# Side-chain replacements in a nanobody directed at RlpA

The target was the bacterial protein RlpA, a probable endolytic peptidoglycan transglycosylase.

Target sequence: MYQFYETGNGSWYGKELHGRATASGERFNMNEYTAAHKYLPFGTIVEVTNINTGKMVTARINDRGPFRHGRVLDLSSKAFSAIANTSQGVIPMEIRIVSYPQLSTQ

Starting nanobody, numbered sequentially along the chain: QVQLVESGGGLVQAEGSLRLSCLVSGDYFEMALLGWYRQAPGKQREFVARIFGEDYIEYADSVRGRFTISKDNSKKTLYLQMGSLQPEDTAVYYCRLLFLGDYWGQGTQVTVSS

Predicted structure:
């Protein structure tokens, strides 16, 4: 069982953000399994559960945010679509840590 | 149920190359965090490389520049191309899959002779 981290409401990136730079320096690709989180290190892999349905997806943290009140995670369109219809907009999410980055020091 | 089968290990001379494969049976290969670990005799298992999605890759310092991790989603196969092999790379190499659990292969022996 993965380590529980957080619960809260989360949403997804709009398609208009595709190709824009993220806080990690990567370009946002709506077709990859990625997410934004305020604090988790870039490269962290999380398991995200839609609390209403129990559906799960895995995503990699590569961006900062959401900074809106009451929000804990924004998923890529691909990741969100694995656990909800994008028309729902906002869903309650449970976040568990699959793995922190294993990056070596330079 | 997920099963992982490594292959491609063997005996190789220093400065040589090997390519390891890990065939994954079961679902969810594409969404998994996939990796290679190794364990030399008398030592703890250590991280070698891992890949998530299409191109997010991490390497241990000891192998950076010499090893290349890759995968083929259609074949459900994870690869490790090992180059410039040294005796210190001698170990049992394990494939690992993280998705809805934590799964390990049985390992494949790599022996690098000087």
């Amino acid at each position: 069982m993965y380590q529980f981290y957080e619960t809260g409401n989360g949403s997804w990136y709009g398609k208009e953000l595709h190709g824009r730079a993220t806080a990690s320096g990567e370009r946002f690709n709506m077709n990859e399994y990625t997410a934004a989180h305020k604090y988790l290190p870039f490269g962290t892999i999380v398991e995200v559960t839609n609390i209403n349905t129990g559906k799960m997806v895995t995503a990699r943290i590569n961006d900062r945010g959401p900074f809106r009140h009451g929000r804990v995670l924004d998923l890529s369109s691909k990741a969100f679509s694995a656990i909800a219809n994008t028309s729902q907009g906002v869903i309650p999410m449970e976040i568990r840590i699959v793995s922190y980055p294993q990056l070596s020091t330079q | 149920q997920v099963q992982l089968v490594e292959s491609g290990g063997g005996l190789v001379q220093a400065e040589g190359s090997l390519r390891l494969s890990c065939l994954v049976s079961g679902d969810y290969f594409e969404m998994a965090l996939l990796g290679w670990y190794r364990q030399a005799p008398g030592k703890q298992r250590e991280f070698v490389a891992r890949i998530f999605g299409e191109d997010y890759i991490e390497y241990a310092d000891s192998v950076r520049g010499r090893f290349t991790i890759s995968k083929d989603n259609s074949k459900k196969t994870l690869y490790l191309q090992m180059g410039s092999l040294q005796p210190e790379d001698t170990a049992v190499y394990y494939c690992r899959l993280l998705f809805l659990g934590d799964y390990w292969g049985q390992g494949t022996q790599v022996t690098v002779s000087s």

All structures and changes in binding described here were computed predictions, not laboratory measurements.

## Threonine in place of Glu58

The first mutant carried threonine in place of Glu58, a CDR2 residue that lay against target Pro101 and Gln102 and hydrogen-bonded to the Gln102 backbone. Predicted affinity decreased sharply, and the starting design remained the template. No reliable binding pose emerged, but threonine was probably too short to reach that backbone.

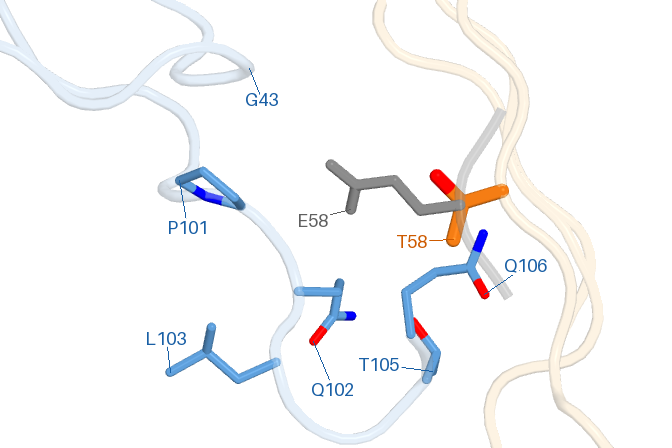
Threonine (orange) in place of Glu58 (gray), with target residues in blue, including Pro101 and Gln102. Here and below, any dashes link polar atoms that lie close in one sampled model; the description keeps to bonds found in a majority of the models.

## Isoleucine in place of Tyr56

Tyr56 of CDR2, which rested on target Gly43 and Arg60, was changed to isoleucine. The mutant ranked far worse and could not be placed on the target with confidence. A flat ring can lie along a glycine backbone or an arginine side chain, a fit that branched isoleucine may have been unable to copy.

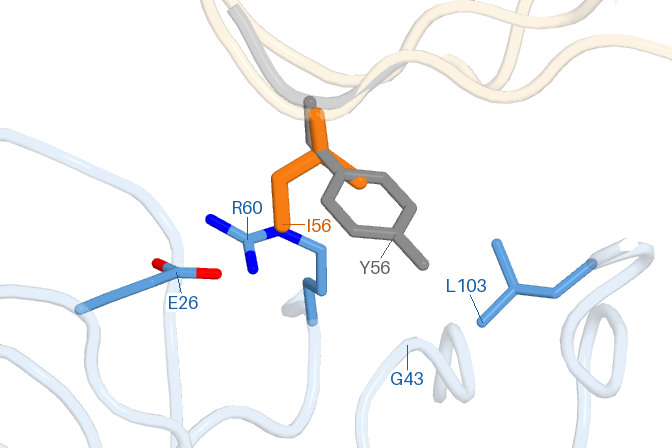
Isoleucine in place of Tyr56, laid onto the template's pose, near target Gly43 and Arg60.

## Arginine in place of Leu100

In CDR3, arginine was introduced in place of Leu100, which touched target Met56 and made a backbone hydrogen bond to target Tyr2. Predicted affinity increased, and this mutant became the template. Both contacts persisted, so they did not explain the gain. Arginine's hydrocarbon stem may have stood in for leucine while its charged tip suited the solvent or nearby target Glu47, although no salt bridge was seen.

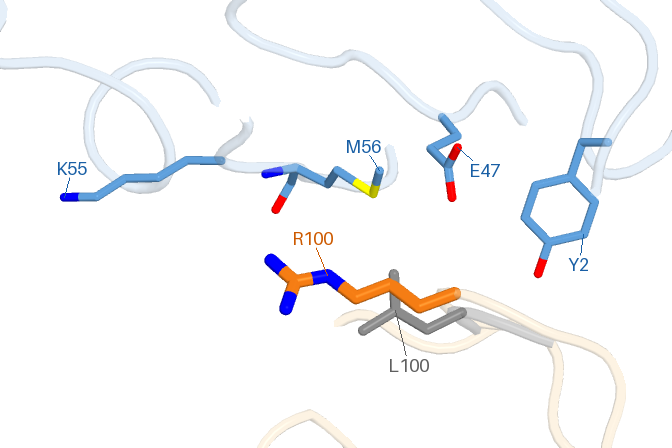
Arginine in place of Leu100, with target Tyr2, Glu47, Lys55 and Met56.

## Tyrosine in place of Phe52

Phe52 of CDR2 nestled among target Tyr33, Ile45, Thr58, Ala59 and Arg60. Tyrosine in its place was computed to be highly unfavorable, and the model settled on no convincing complex. The site probably offered neither room nor a hydrogen-bonding partner for the added hydroxyl.

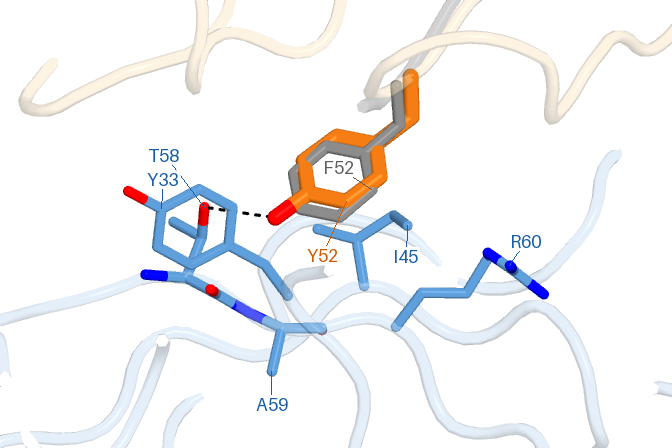
Tyrosine in place of Phe52, with target Tyr33, Ile45, Thr58, Ala59 and Arg60.

## Threonine in place of Gly101

Threonine was substituted for Gly101 of CDR3, whose backbone hydrogen-bonded to target Tyr2. The replacement was predicted to be very harmful and left the binding mode uncertain. Glycine allows close approach and backbone angles that β-branched residues resist, so threonine may have distorted the loop.

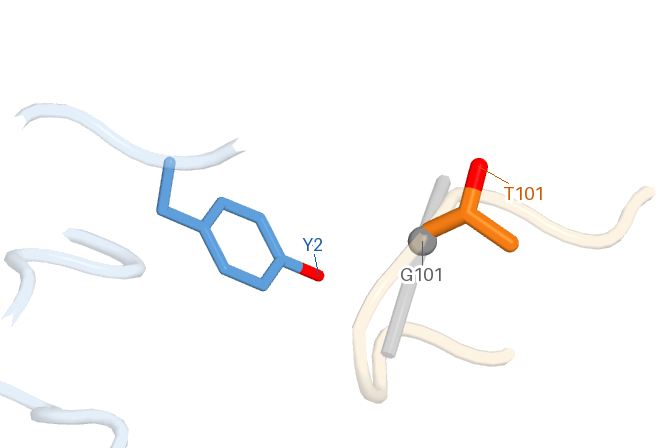
Threonine in place of Gly101, with target Tyr2.

## Serine in place of Arg50

Arg50 of CDR2 hydrogen-bonded to target Ser99 and the backbone of target Tyr100, and leaned on target Gln102. With serine in its place, the mutant was far inferior by the score and yielded no trustworthy pose. Serine can form hydrogen bonds, but presumably could not span the distance to these partners.

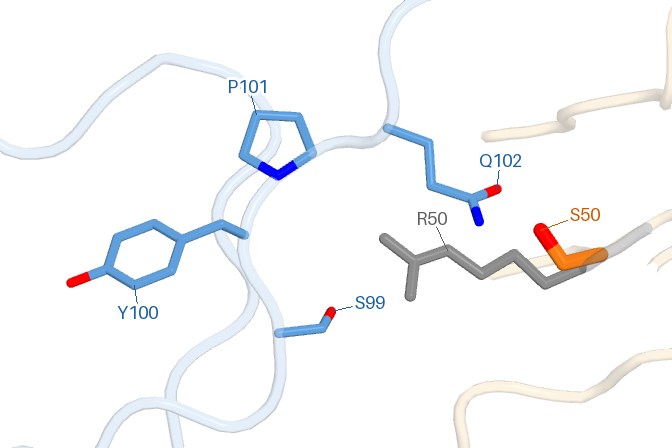
Serine in place of Arg50, with target Ser99, Tyr100, Pro101 and Gln102.

## Leucine in place of Phe52

This mutant had leucine in place of Phe52, the binder ring surrounded by target Tyr33, Ile45 and the strand from Thr58 to Arg60. Predicted affinity fell steeply, and no dependable arrangement of the complex was found. Together with the tyrosine result, this suggested that the site selected for the size and flat shape of a phenyl ring, with hydrophobicity alone being insufficient.

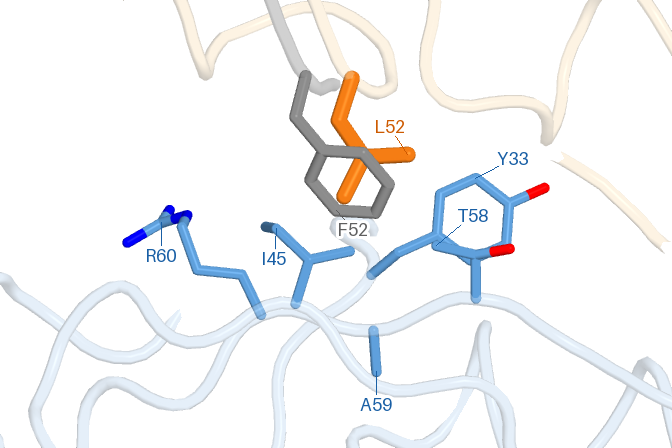
Leucine in place of Phe52, with target Tyr33, Ile45, Thr58, Ala59 and Arg60.

## Leucine in place of Met31

Met31 of CDR1, in contact with target Tyr33 and Val57, was exchanged for leucine. The replacement was predicted to be harmless but brought no advantage, and the template kept methionine. Leucine still touched Tyr33 and gained a backbone hydrogen bond to target Thr58, while both it and binder Phe99 lost contact with Val57. These small changes may have offset one another.

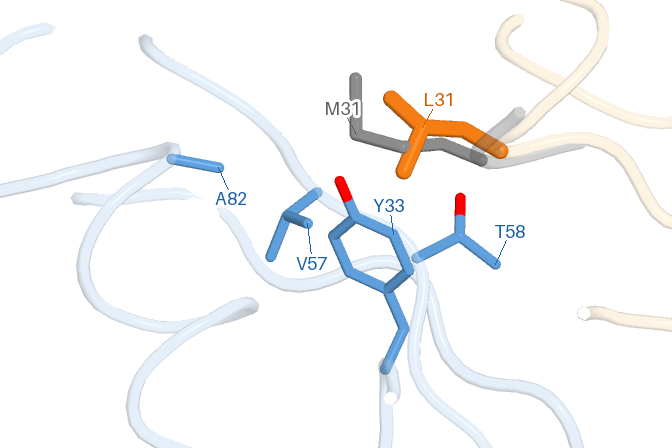
Leucine in place of Met31, with target Tyr33, Val57 and Thr58.

## Tyrosine in place of Arg100

Tyrosine was put in place of binder Arg100, which lay on target Met56 and bonded through its backbone to target Tyr2. The mutant ranked much worse. Tyrosine kept the Met56 contact but lost the hydrogen bond, and binder Met31 parted from target Val57. The rigid ring may have displaced a backbone that both leucine and arginine had left in position.

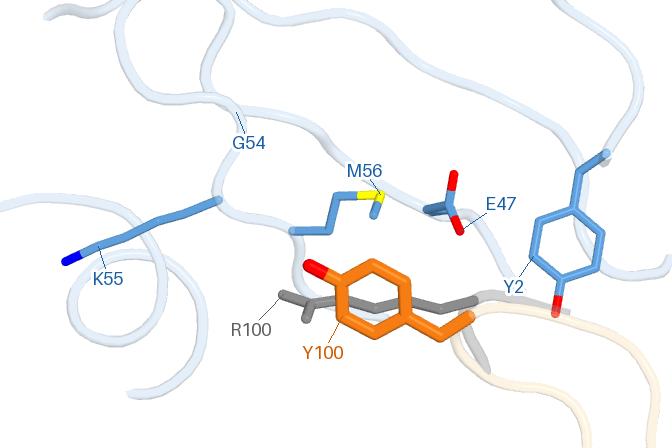
Tyrosine in place of Arg100, with target Tyr2, Glu47 and Met56.

## Lysine in place of Arg50

Lysine in place of binder Arg50 preserved the charge of a residue that engaged target Ser99, Tyr100 and Gln102. It was computed to be strongly unfavorable. The hydrogen bonds to Ser99 and Tyr100 survived, and binder Tyr56 gained one to the backbone of target Gly43, but the packing against Gln102 disappeared, as did that of binder Met31 on target Val57. The broad, planar guanidinium group apparently offered something that charge alone did not.

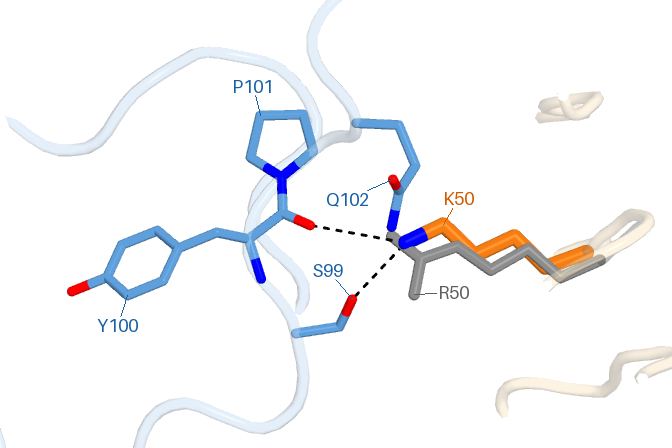
Lysine in place of Arg50, with target Ser99, Tyr100, Pro101 and Gln102.

## Arginine in place of Tyr59

Tyr59 of CDR2 had no persistent contact with the target. Arginine in its place was superior by the score and was carried into the template. The new side chain made no lasting contact either, so the interface gave no direct explanation. An effect on the conformation or overall charge of this acidic loop was possible.

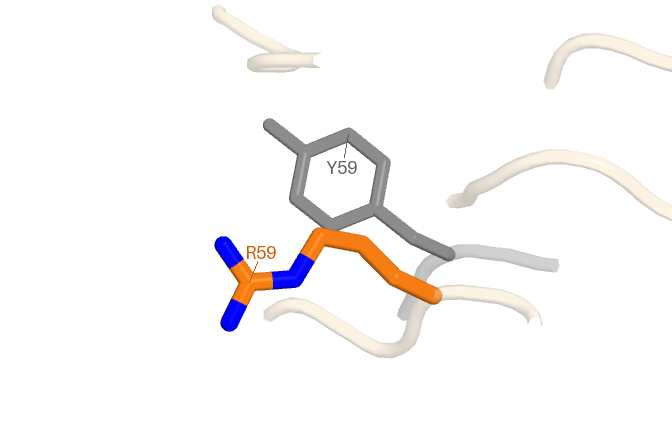
Arginine in place of Tyr59, with no target residue close enough to be drawn.

## Isoleucine in place of Glu54

Isoleucine was introduced in place of Glu54 in CDR2. The glutamate touched target Glu32 and made a backbone hydrogen bond to it, with the two negative charges close together. Predicted affinity increased, and the mutant became the template.

Isoleucine still lay against Glu32, though without the hydrogen bond. Binder Tyr56 lost its contact with target Gly43, and binder Asp55 now sat near the like charge of Glu32. Removing the repulsion at position 54 probably outweighed these costs.

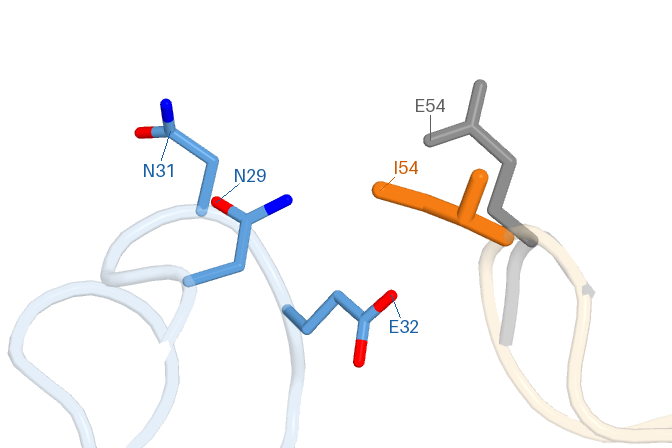
Isoleucine in place of Glu54, with target Asn29, Asn31 and Glu32.

## Arginine in place of Ile57

Ile57 of CDR2, which only grazed target Thr105, was changed to arginine. The mutant ranked about level with the template and was not retained. Arginine found no steady partner, although binder Asp61 gained a hydrogen bond to target Ser104. The position seemed too peripheral for this exchange to matter.

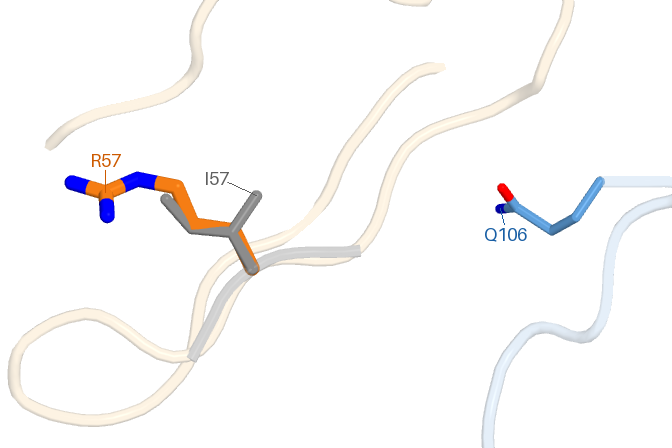
Arginine in place of Ile57, with target Gln106.

## Tyrosine in place of Glu58

In the current template, binder Glu58 still hydrogen-bonded to the backbone of target Gln102. Tyrosine in its place was predicted to be very harmful, and the complex could not be modelled with confidence. Unlike threonine, tyrosine had ample length, but its bulky, neutral ring was probably a poor substitute for a carboxylate on a flexible arm.

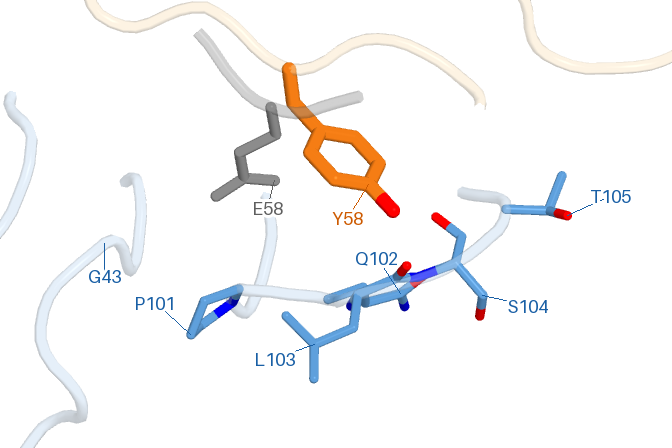
Tyrosine in place of Glu58, with target Gly43 and the stretch from Pro101 to Thr105.

## Isoleucine in place of Leu98

Leu98 of CDR3, which sat against target Val98, was replaced by its isomer isoleucine. Predicted affinity decreased greatly. The new side chain touched target Tyr2 instead, and binder Phe99 lost its backbone hydrogen bond to that tyrosine. A new contact between binder Asp61 and target Ser104 did not compensate. Moving the branch point closer to the main chain likely upset the alignment of CDR3.

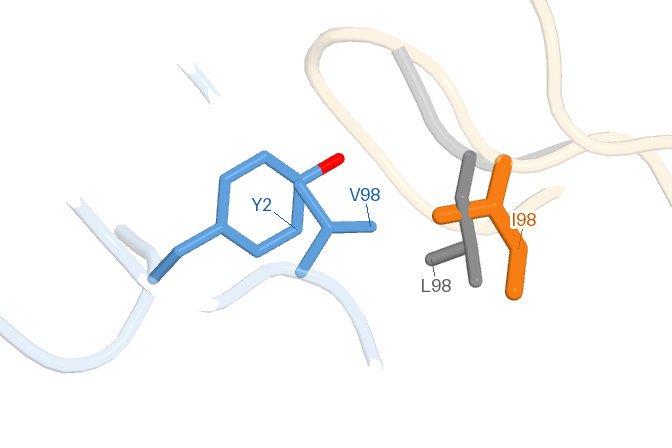
Isoleucine in place of Leu98, with target Tyr2 and Val98.

## Asparagine in place of Glu58

Asparagine in place of binder Glu58 put a shorter, neutral amide where the carboxylate had bonded to the backbone of target Gln102. The mutant was far inferior by the score. Asparagine merely brushed Gln102 and made no hydrogen bond to it, while binder Leu98 picked up a contact with target Tyr2. Considered with threonine and tyrosine, it implied that glutamate's combination of reach and hydrogen-bond acceptance was hard to replace.

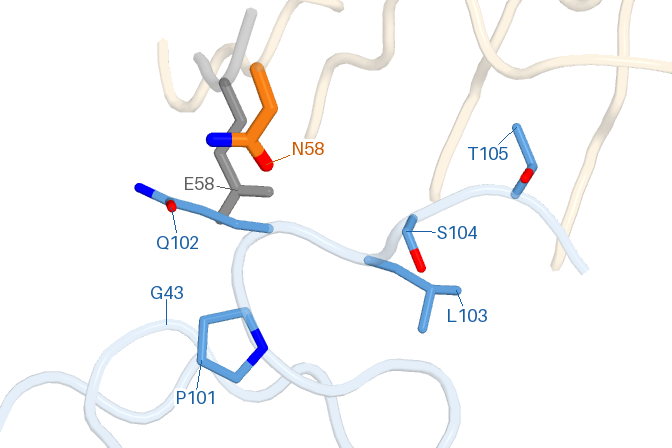
Asparagine in place of Glu58, with target residues including Pro101, Gln102 and Leu103.

## Lysine in place of Arg50, alongside Ile54 and Arg59

Lysine was again put in place of binder Arg50, now in a template containing Ile54 and Arg59. Arg50 still bonded to target Ser99 and Tyr100 and rested on target Gln102. The mutant ranked far worse. As before, lysine kept the hydrogen bonds but lost Gln102, and binder Met31 left target Val57, although binder Tyr56 regained target Gly43. The recurrence supported the inference that arginine's shape mattered here.

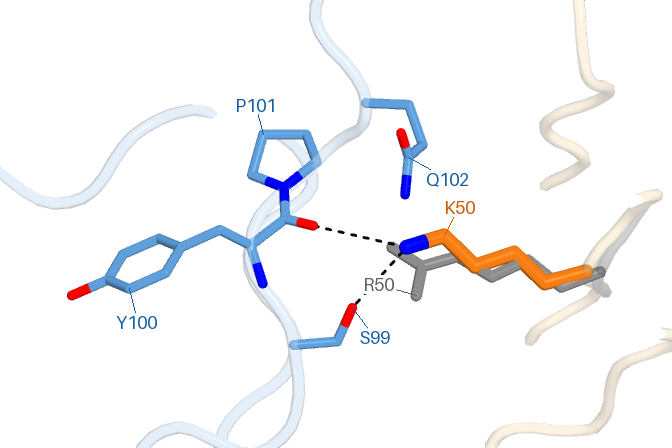
Lysine in place of Arg50, beside the target segment from Ser99 to Gln102.

## Valine in place of Phe99

Phe99 of CDR3 lay against target Val57 and Thr58 and made a backbone hydrogen bond to target Tyr2. Valine in its place was predicted to be helpful and joined the template. It kept the hydrogen bond and gave up the packing, while binder Met31 gained both packing and a backbone hydrogen bond with Thr58. The smaller side chain may have let CDR1 settle against the target strand.

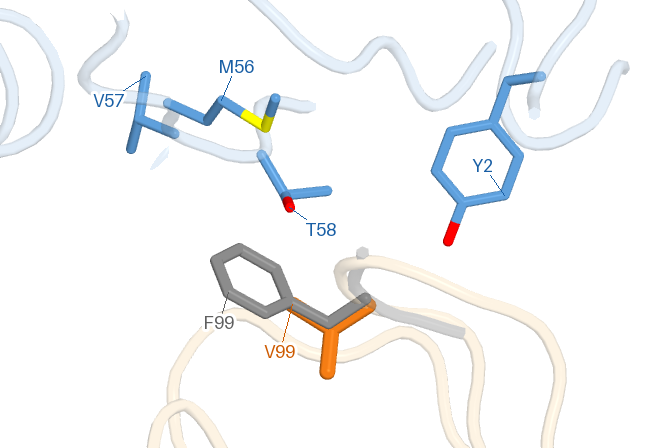
Valine in place of Phe99, with target Tyr2, Met56, Val57 and Thr58.

## The resulting design and what the predictions favored

The best design combined Ile54, Arg59, Val99 and Arg100. It ranked far better than the starting nanobody, and its interface was predicted with confidence.

Final sequence: QVQLVESGGGLVQAEGSLRLSCLVSGDYFEMALLGWYRQAPGKQREFVARIFGIDYIERADSVRGRFTISKDNSKKTLYLQMGSLQPEDTAVYYCRLLVRGDYWGQGTQVTVSS

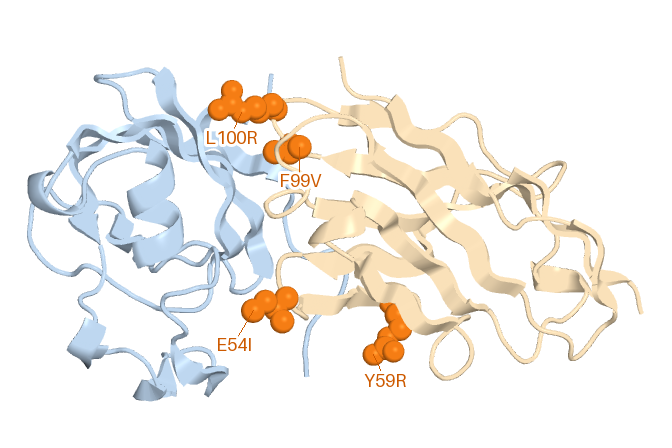
The final complex, with the target in pale blue, the binder in pale orange and the side chains that differ from the start as orange spheres.

In CDR2, the predictions favored conserving four binder residues that appeared to carry the interface. Position 52 called for phenylalanine amid target Tyr33, Ile45 and the Thr58 to Arg60 strand, and position 56 preferred tyrosine's ring against target Gly43 and Arg60. Arginine at 50 and glutamate at 58 supplied long, charged, hydrogen-bonding side chains for the target segment from Ser99 to Gln102. Every replacement tried at these positions was strongly disfavored, even lysine for arginine and tyrosine for phenylalanine.

In CDR3, the predictions favored side chains that left the backbone bonded to target Tyr2: leucine at 98, compact valine at 99, flexible arginine at 100 and glycine at 101. They argued against β-branching at 98 or 101 and an aromatic ring at 100.

Elsewhere on the binder, position 31 tolerated leucine, position 57 tolerated arginine, and position 59 favored arginine for no evident reason. At position 54, the predictions favored a nonpolar side chain over an acidic one facing target Glu32.